Designing a minibinder for a Bacillota acetyltransferase

The starting design is a 65-residue minibinder that lays its fifth strand alongside a strand of its target, the [ribosomal protein bS18]-alanine N-acetyltransferase from Bacillota. Nothing here is measured in a laboratory: structures and outcomes alike come from computer prediction.

Target sequence: MQMEDIPFICEIEQEAFTTPWTKGAFENELTNNQFAHYMIMDSGGEVAGYGGMWLIMEEAHVTNIAVRDSFRGRKLGERLMRELMKTAAFLGAIRMTLEVRASNYVAQNLYEKVGFRSVGVRRGYYTDNREDAVIMWADLPKRRKDSLGD

Starting binder sequence: QIEEGEELIEDFPPELYVDDDGNRYIERARLFYNKEKGQFRLVVVYQNIKTGEVFRLTLRAPAFQ

Backbone model:
Amino acid sequence: MQMEDIPFICEIEQEAFTTPWTKGAFENELTNNQFAHYMIMDSGGEVAGYGGMWLIMEEAHVTNIAVRDSFRGRKLGERLMRELMKTAAFLGAIRMTLEVRASNYVAQNLYEKVGFRSVGVRRGYYTDNREDAVIMWADLPKRRKDSLGD
Amino acid sequence: QIEEGEELIEDFPPELYVDDDGNRYIERARLFYNKEKGQFRLVVVYQNIKTGEVFRLTLRAPAFQ
Repeated sequence: MQMEDIPFICEIEQEAFTTPWTKGAFENELTNNQFAHYMIMDSGGEVAGYGGMWLIMEEAHVTNIAVRDSFRGRKLGERLMRELMKTAAFLGAIRMTLEVRASNYVAQNLYEKVGFRSVGVRRGYYTDNREDAVIMWADLPKRRKDSLGD
Repeated sequence: QIEEGEELIEDFPPELYVDDDGNRYIERARLFYNKEKGQFRLVVVYQNIKTGEVFRLTLRAPAFQ
């Protein structure tokens, strides 16, 4: 993520979430958060999606992941998530966690497909409607580091 | 593509990825490092073998710690 990406990321945030992060929040992540890692996906000169995480010790905590509406239906969400997981493992993480709305079965099914499992619930987590969050964890693959690093 | 002040520090072997619909992609990952900025840049490219369509994923991060 670079400063010039942030306007496009904010557009995607507004499409994807009822409580999107602000421009200032992303600017702060870029300039002041040493744990923040943001992956930008582009195609044909357009920003198609992004995925962010905080890498702390051996754990990666997904902050935001979204695909632009015009790029949906191409399985890019799965591709982006799998690559974020590979990148986290390359950077030394052994596991990844995320929170997802209890009603968001589409995202939960995607996360299960790529190796996440539900382990708990945070009640009333989302401030807009007090919806519960499902807490999910995945063990991370070490393929890239193991296959190339000898 | 390499950027000013960067050097290529890792060029991962190409891999074949096949999605659930049977689409085939060549995955190519490269890691670049800028010593003056203390930053690395990971670039992963997926190219569809049949259509030539390209998706590129880019991460930039401090090298440590």

Binder R56 and T58 join the two strands through backbone hydrogen bonds to target D42 and I40. The binder's sheet also covers a target helix, with F55 against target L76, L57 against L80 and E83, and L42 against T87. Around this patch, binder loops and charged side chains make further contacts. This design is the current lead until another outperforms it, and each new design is made from the current lead.

1. Problem: What happens when R56Y puts a tyrosine in the binder's fifth strand? Solution: It is expected to hurt badly. Besides pairing backbones with target D42, R56 rests against it and forms a salt bridge. Tyrosine can offer the same backbone but no positive charge, a likely reason why the binder can no longer be placed reliably.

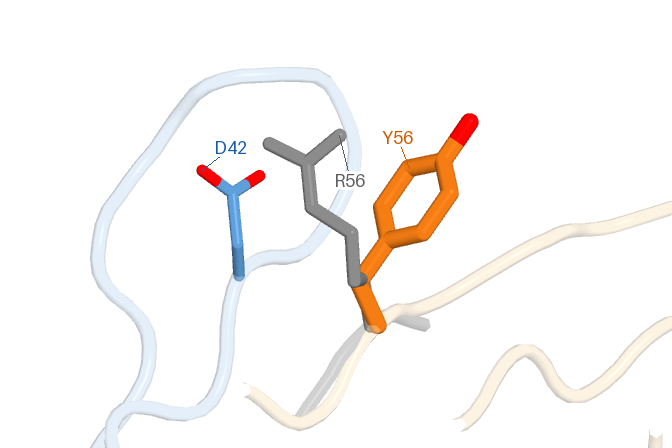
R56Y beside target D42, with the old side chain gray, the new one orange and target residues blue. These views use one predicted model apiece and draw its polar contacts as dashes; the text goes by what most predictions agree on, which may be fewer bonds.

2. Problem: How does the loop replacement F12L fare? Solution: It is expected to make little difference, so F12 stays. The phenylalanine lies against target F90 and R144, whereas leucine finds no lasting partner. Those ring contacts appear to be dispensable.

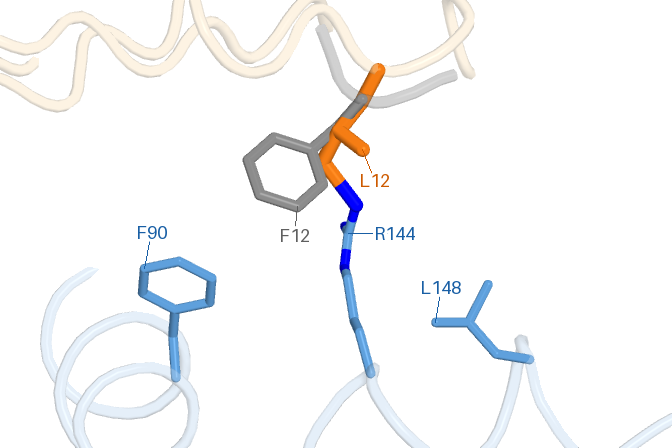
F12L with target F90, R144 and L148.

3. Problem: What comes of removing a loop charge with D20L? Solution: The prediction hardly moves, and the current lead stands. D20 forms a salt bridge with target K113 but sits near the like charge of E78. Leucine instead meets target R79. Binder F55 gains contacts with target M41, F71 and R74, while binder D21 loses its bridge to K75, so gains and losses may cancel.

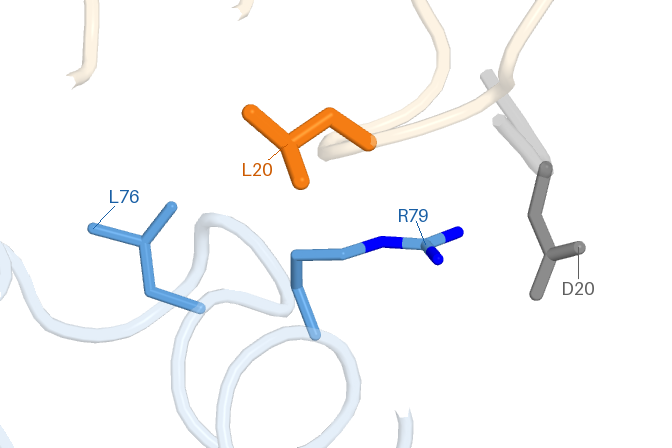
D20L near target L76 and R79, with the old binder laid onto the new pose.

4. Problem: Does the shape change of L57I matter in the fifth strand? Solution: Yes, it is expected to hurt. L57 nestles among target M39, M41, L80 and E83, between strand and helix, while the isoleucine design has no dependable placement. Isoleucine is just as hydrophobic, but it branches nearer the backbone and may fill this space less well.

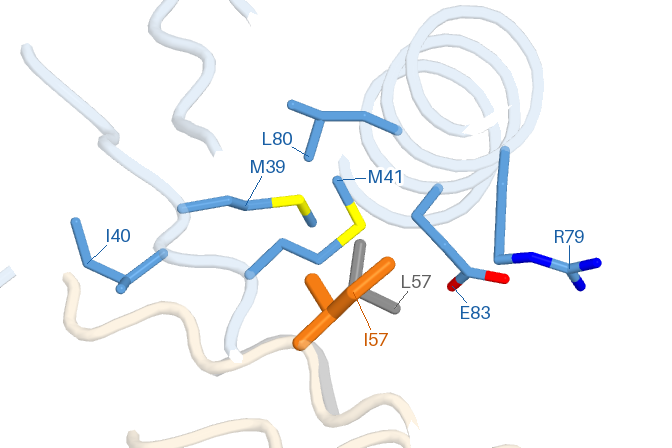
L57I among target M39, M41, L80 and E83.

5. Problem: What if E15Y, in the second strand, accompanies R56Y? Solution: Together they are expected to hurt severely. They remove the charges behind two salt bridges, binder E15 to target R143 and binder R56 to target D42, and the binder's position becomes uncertain. R56Y is already very damaging alone, so the effect of E15Y cannot be read.

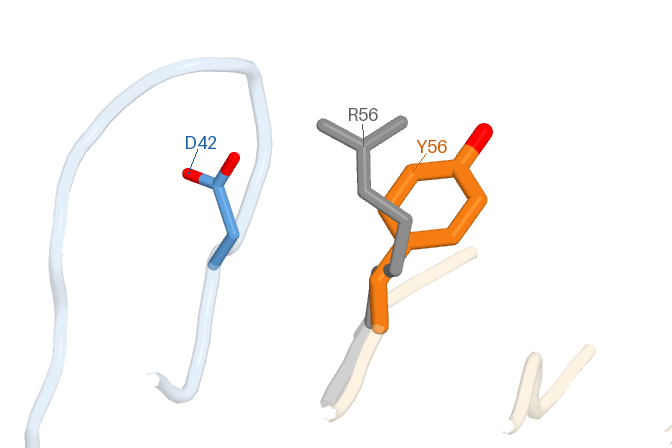
The R56Y replacement of this pair, next to target D42.

6. Problem: How does the fourth strand respond to the larger side chain of L42F? Solution: The expected effect is neutral, and leucine is retained. L42 touches target T87, while phenylalanine reaches F90 and L91, a turn farther along the helix. One nonpolar contact seems to substitute for another.

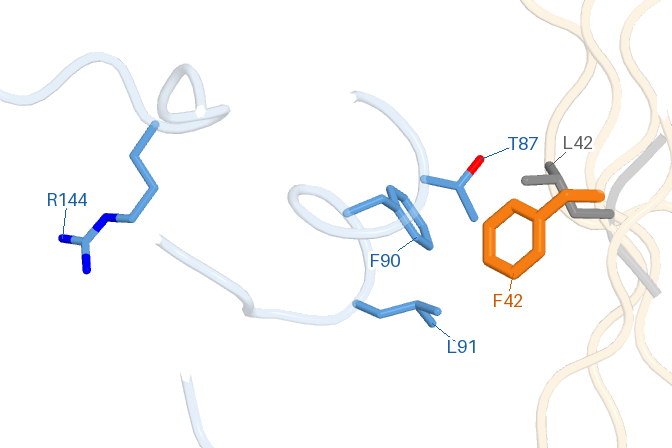
L42F facing target T87, F90 and L91.

7. Problem: What does exchanging a loop proline through P13I do? Solution: It is expected neither to help nor to hurt, and is not adopted. Neither residue holds a steady contact with the target. Binder Y25 does settle against target R79, without evident benefit.

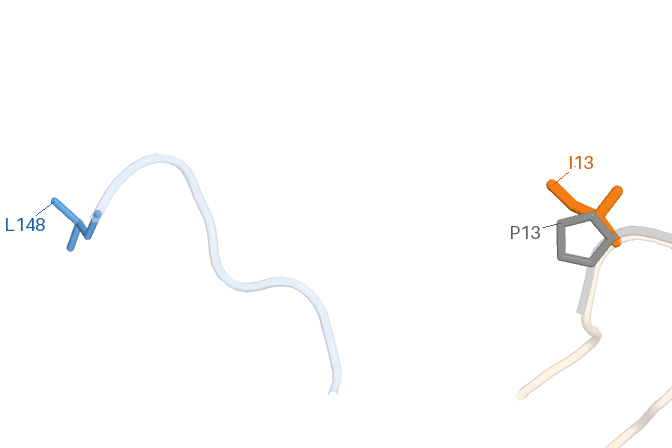
P13I shown with target L148.

8. Problem: What about the small, polar side chain of L42S? Solution: This replacement is expected to hurt. Leucine covers target T87, but with serine the complex is not predicted with confidence. Since phenylalanine is tolerated here, the position probably needs nonpolar bulk to reach the helix.

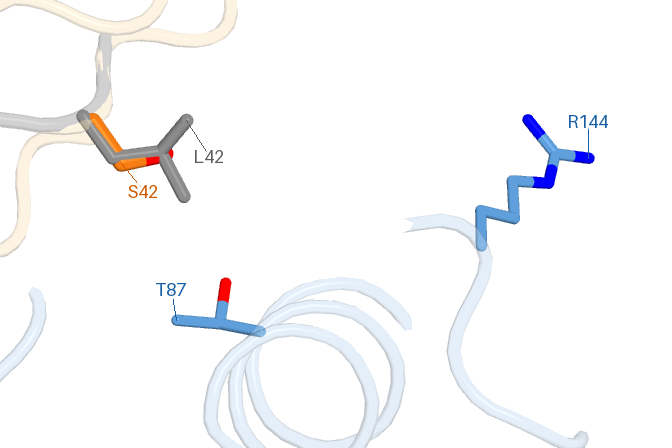
L42S with target T87 and R144.

9. Problem: Where does the loop replacement F12W leave the design? Solution: It is expected to help, and this design becomes the current lead. Tryptophan keeps the contacts with target F90 and R144 and adds a hydrogen bond to the backbone of K145. Its ring NH is a donor that phenylalanine and leucine both lack, which may explain its advantage.

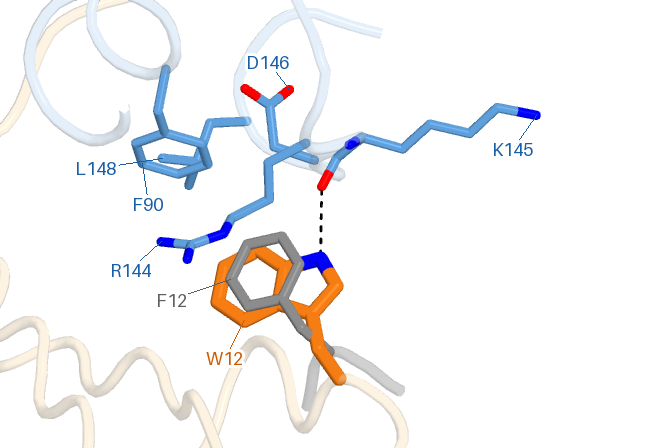
F12W beside target F90, R144 and K145.

10. Problem: What follows from placing two glutamines in the sheet, L42Q and R56Q? Solution: The pair is expected to hurt a great deal, leaving no trustworthy arrangement of the complex. A polar amide replaces the leucine facing target T87, and a neutral one replaces the arginine paired with target D42. Either could contribute, and their shares cannot be separated.

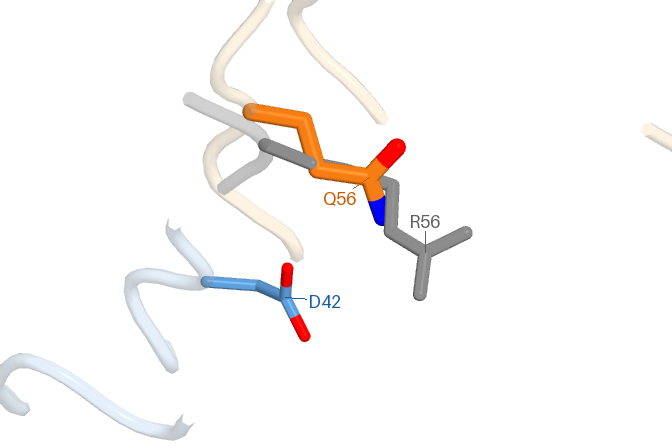
The R56Q replacement of this pair, beside target D42.

11. Problem: How does the fifth strand take a negative charge through L57E? Solution: The charge is expected to hurt sharply. Leucine sits among target M39, M41, L80 and E83, and the glutamate design cannot be positioned with any certainty. Burying a carboxylate among nonpolar side chains, next to another acid, is probably costly.

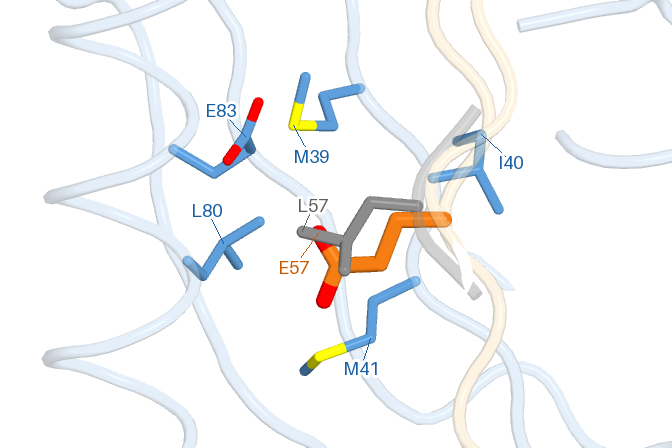
L57E laid onto the earlier design's pose, among target M39, M41, L80 and E83.

12. Problem: What results from combining W12F with R56Q? Solution: This combination is expected to hurt heavily, and the binder's placement is unreliable. It gives up the tryptophan that bonds to the backbone of target K145 and the arginine that pairs with target D42. W12F only undoes a moderate gain, so the size of the loss suggests that R56Q also matters.

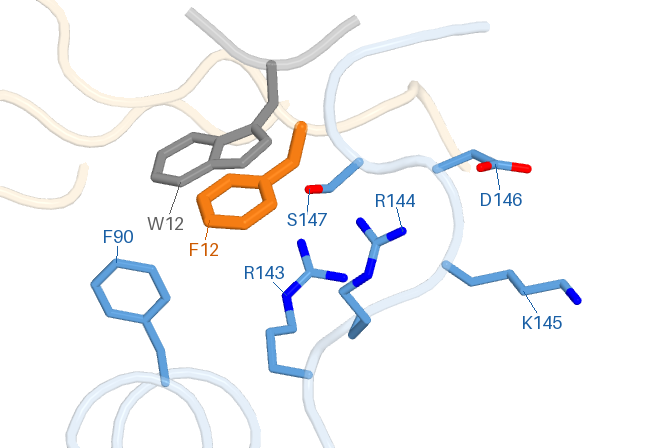
The W12F replacement of this pair, with target F90, R144 and K145.

13. Problem: How do F40L in the fourth strand and F55W in the fifth perform together? Solution: They are expected to hurt. In the current lead, binder F40 only grazes target L148, and leucine there makes no consistent contact. Binder W55 keeps the phenylalanine's partners, target S43 and L76, and adds F71 and R74. The contacts do not explain the loss, and neither replacement is isolated here.

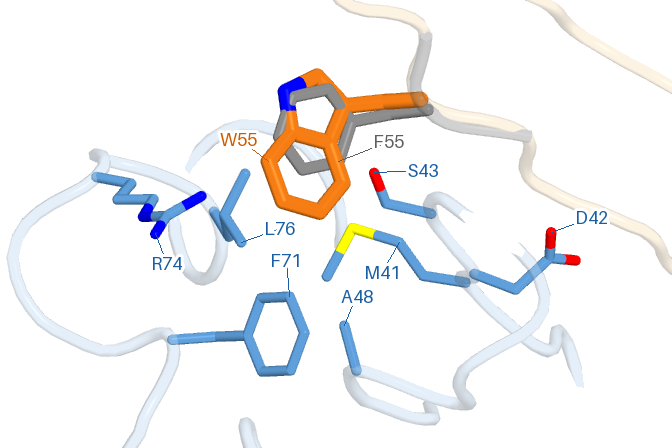
F55W among target S43, F71, R74 and L76.

14. Problem: What is the effect of E53W with F55L, both in the fifth strand? Solution: The two are expected to help, and both enter the current lead. Binder E53 gives up a salt bridge with target R74, while tryptophan lies against S43, R74 and L76 and hydrogen-bonds to S43. Binder L55 keeps target L76 and trades S43 for M41 and R79. The smaller leucine may make room for the neighbouring tryptophan, but the credit belongs to the pair.

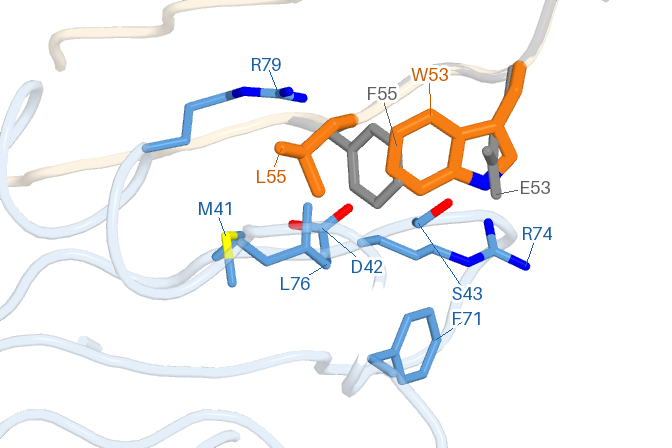
E53W and F55L with target M41, S43, R74, L76 and R79.

15. Problem: What happens when L57F brings a ring to the middle of that strand? Solution: The ring is expected to help, and it is carried forward. Phenylalanine retains target M39, M41, L80 and E83 and also reaches R79, plausibly filling the hydrophobic space better than leucine or isoleucine. Nearby, binder Y46 gains packing against target E83 and a hydrogen bond to K86, and binder F40 shifts from target L91 to L148. Binder E27 loses a salt bridge to target R144, and binder W53 loses contact with R74.

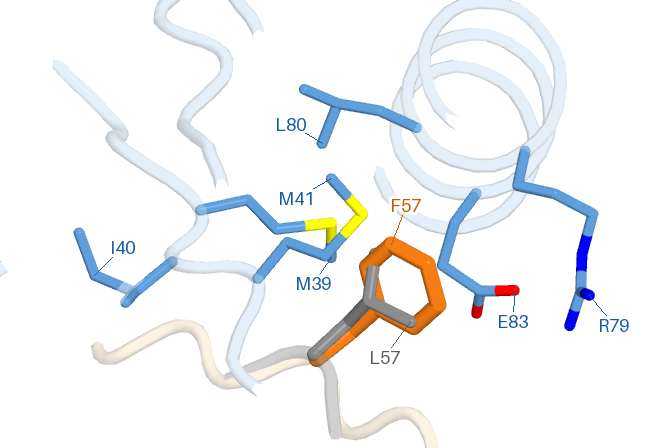
L57F among target M39, M41, R79, L80 and E83.

16. Problem: What does a proline do in the second strand, as in Y17P? Solution: No real change is expected, and tyrosine stays. Y17 leans on target R79, whereas proline has no regular partner. Binder L55 also loses R79, but binder E27 regains its bridge to target R144 and binder W53 picks up L76. These gains may compensate, although proline usually suits strands poorly.

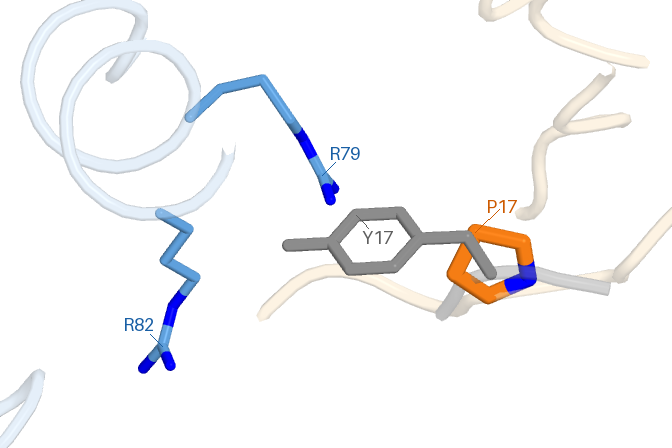
Y17P near target R79 and R82.

17. Problem: How does A61T, in the loop after the fifth strand, turn out? Solution: Threonine is expected to help, giving a new current lead. Alanine scarcely reaches target H37, while threonine rests against it. Binder P62 gains contacts with target Q34 and H37, and binder L59 with Y38, suggesting that the larger side chain seats this end of the strand more snugly.

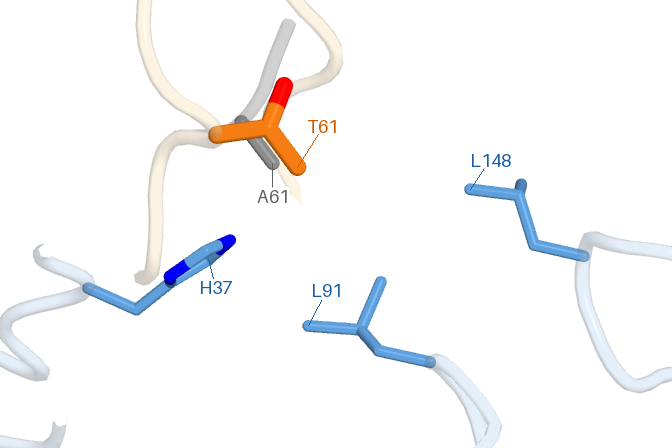
A61T with target H37, L91 and L148.

18. Problem: What does F40L do on its own? Solution: It is expected to leave things much as they are, so F40 remains. Both side chains touch target L148, and either seems adequate. This points toward F55W as the trouble in design 13, though the surrounding sequence has changed since then.

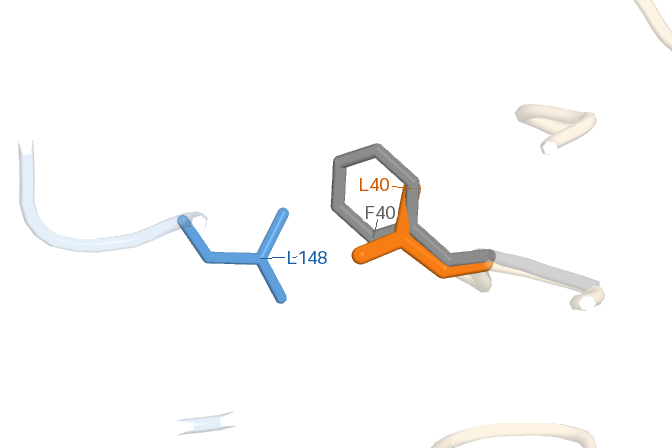
F40L beside target L148.

The best overall is design 17, which carries F12W, E53W, F55L, L57F and A61T. It is predicted to be far better than the start, with a confidently modelled interface.

Final binder sequence: QIEEGEELIEDWPPELYVDDDGNRYIERARLFYNKEKGQFRLVVVYQNIKTGWVLRFTLRTPAFQ

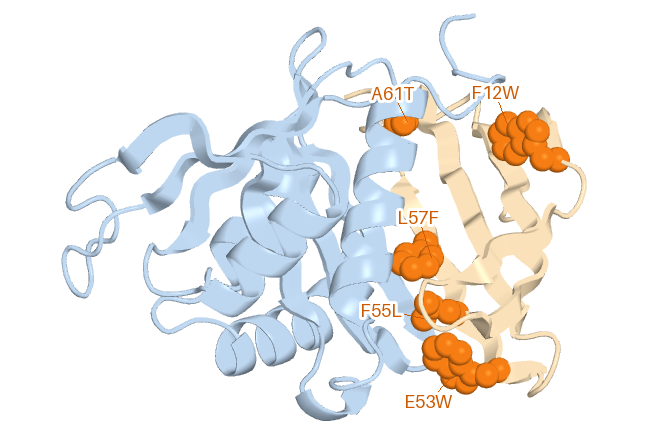
The whole final complex, with the target pale blue, the binder pale orange and side chains that differ from the start as orange spheres.

What does this target want from a binder? The predictions favor a strand that pairs with target I40 and D42, with arginine at binder position 56 to meet the charge of D42. Beside it, position 57 needs a hydrophobic side chain that fits between target M39, M41 and L80, and phenylalanine is the best of those tried. Binder position 42 needs nonpolar bulk, leucine or phenylalanine, against the helix around target T87 to L91.

At the edges, the predictions favor tryptophan at binder position 12 near target F90, although its hydrogen bond to K145 is absent from the final model. They also favor binder W53 and L55 as a pair near target S43 and L76, and binder T61 against target H37. Binder positions 13, 17, 20 and 40 tolerate the single replacements tried. The choices to avoid are giving up binder R56, placing isoleucine or an acid at 57, making 42 small and polar, and probably putting tryptophan at 55.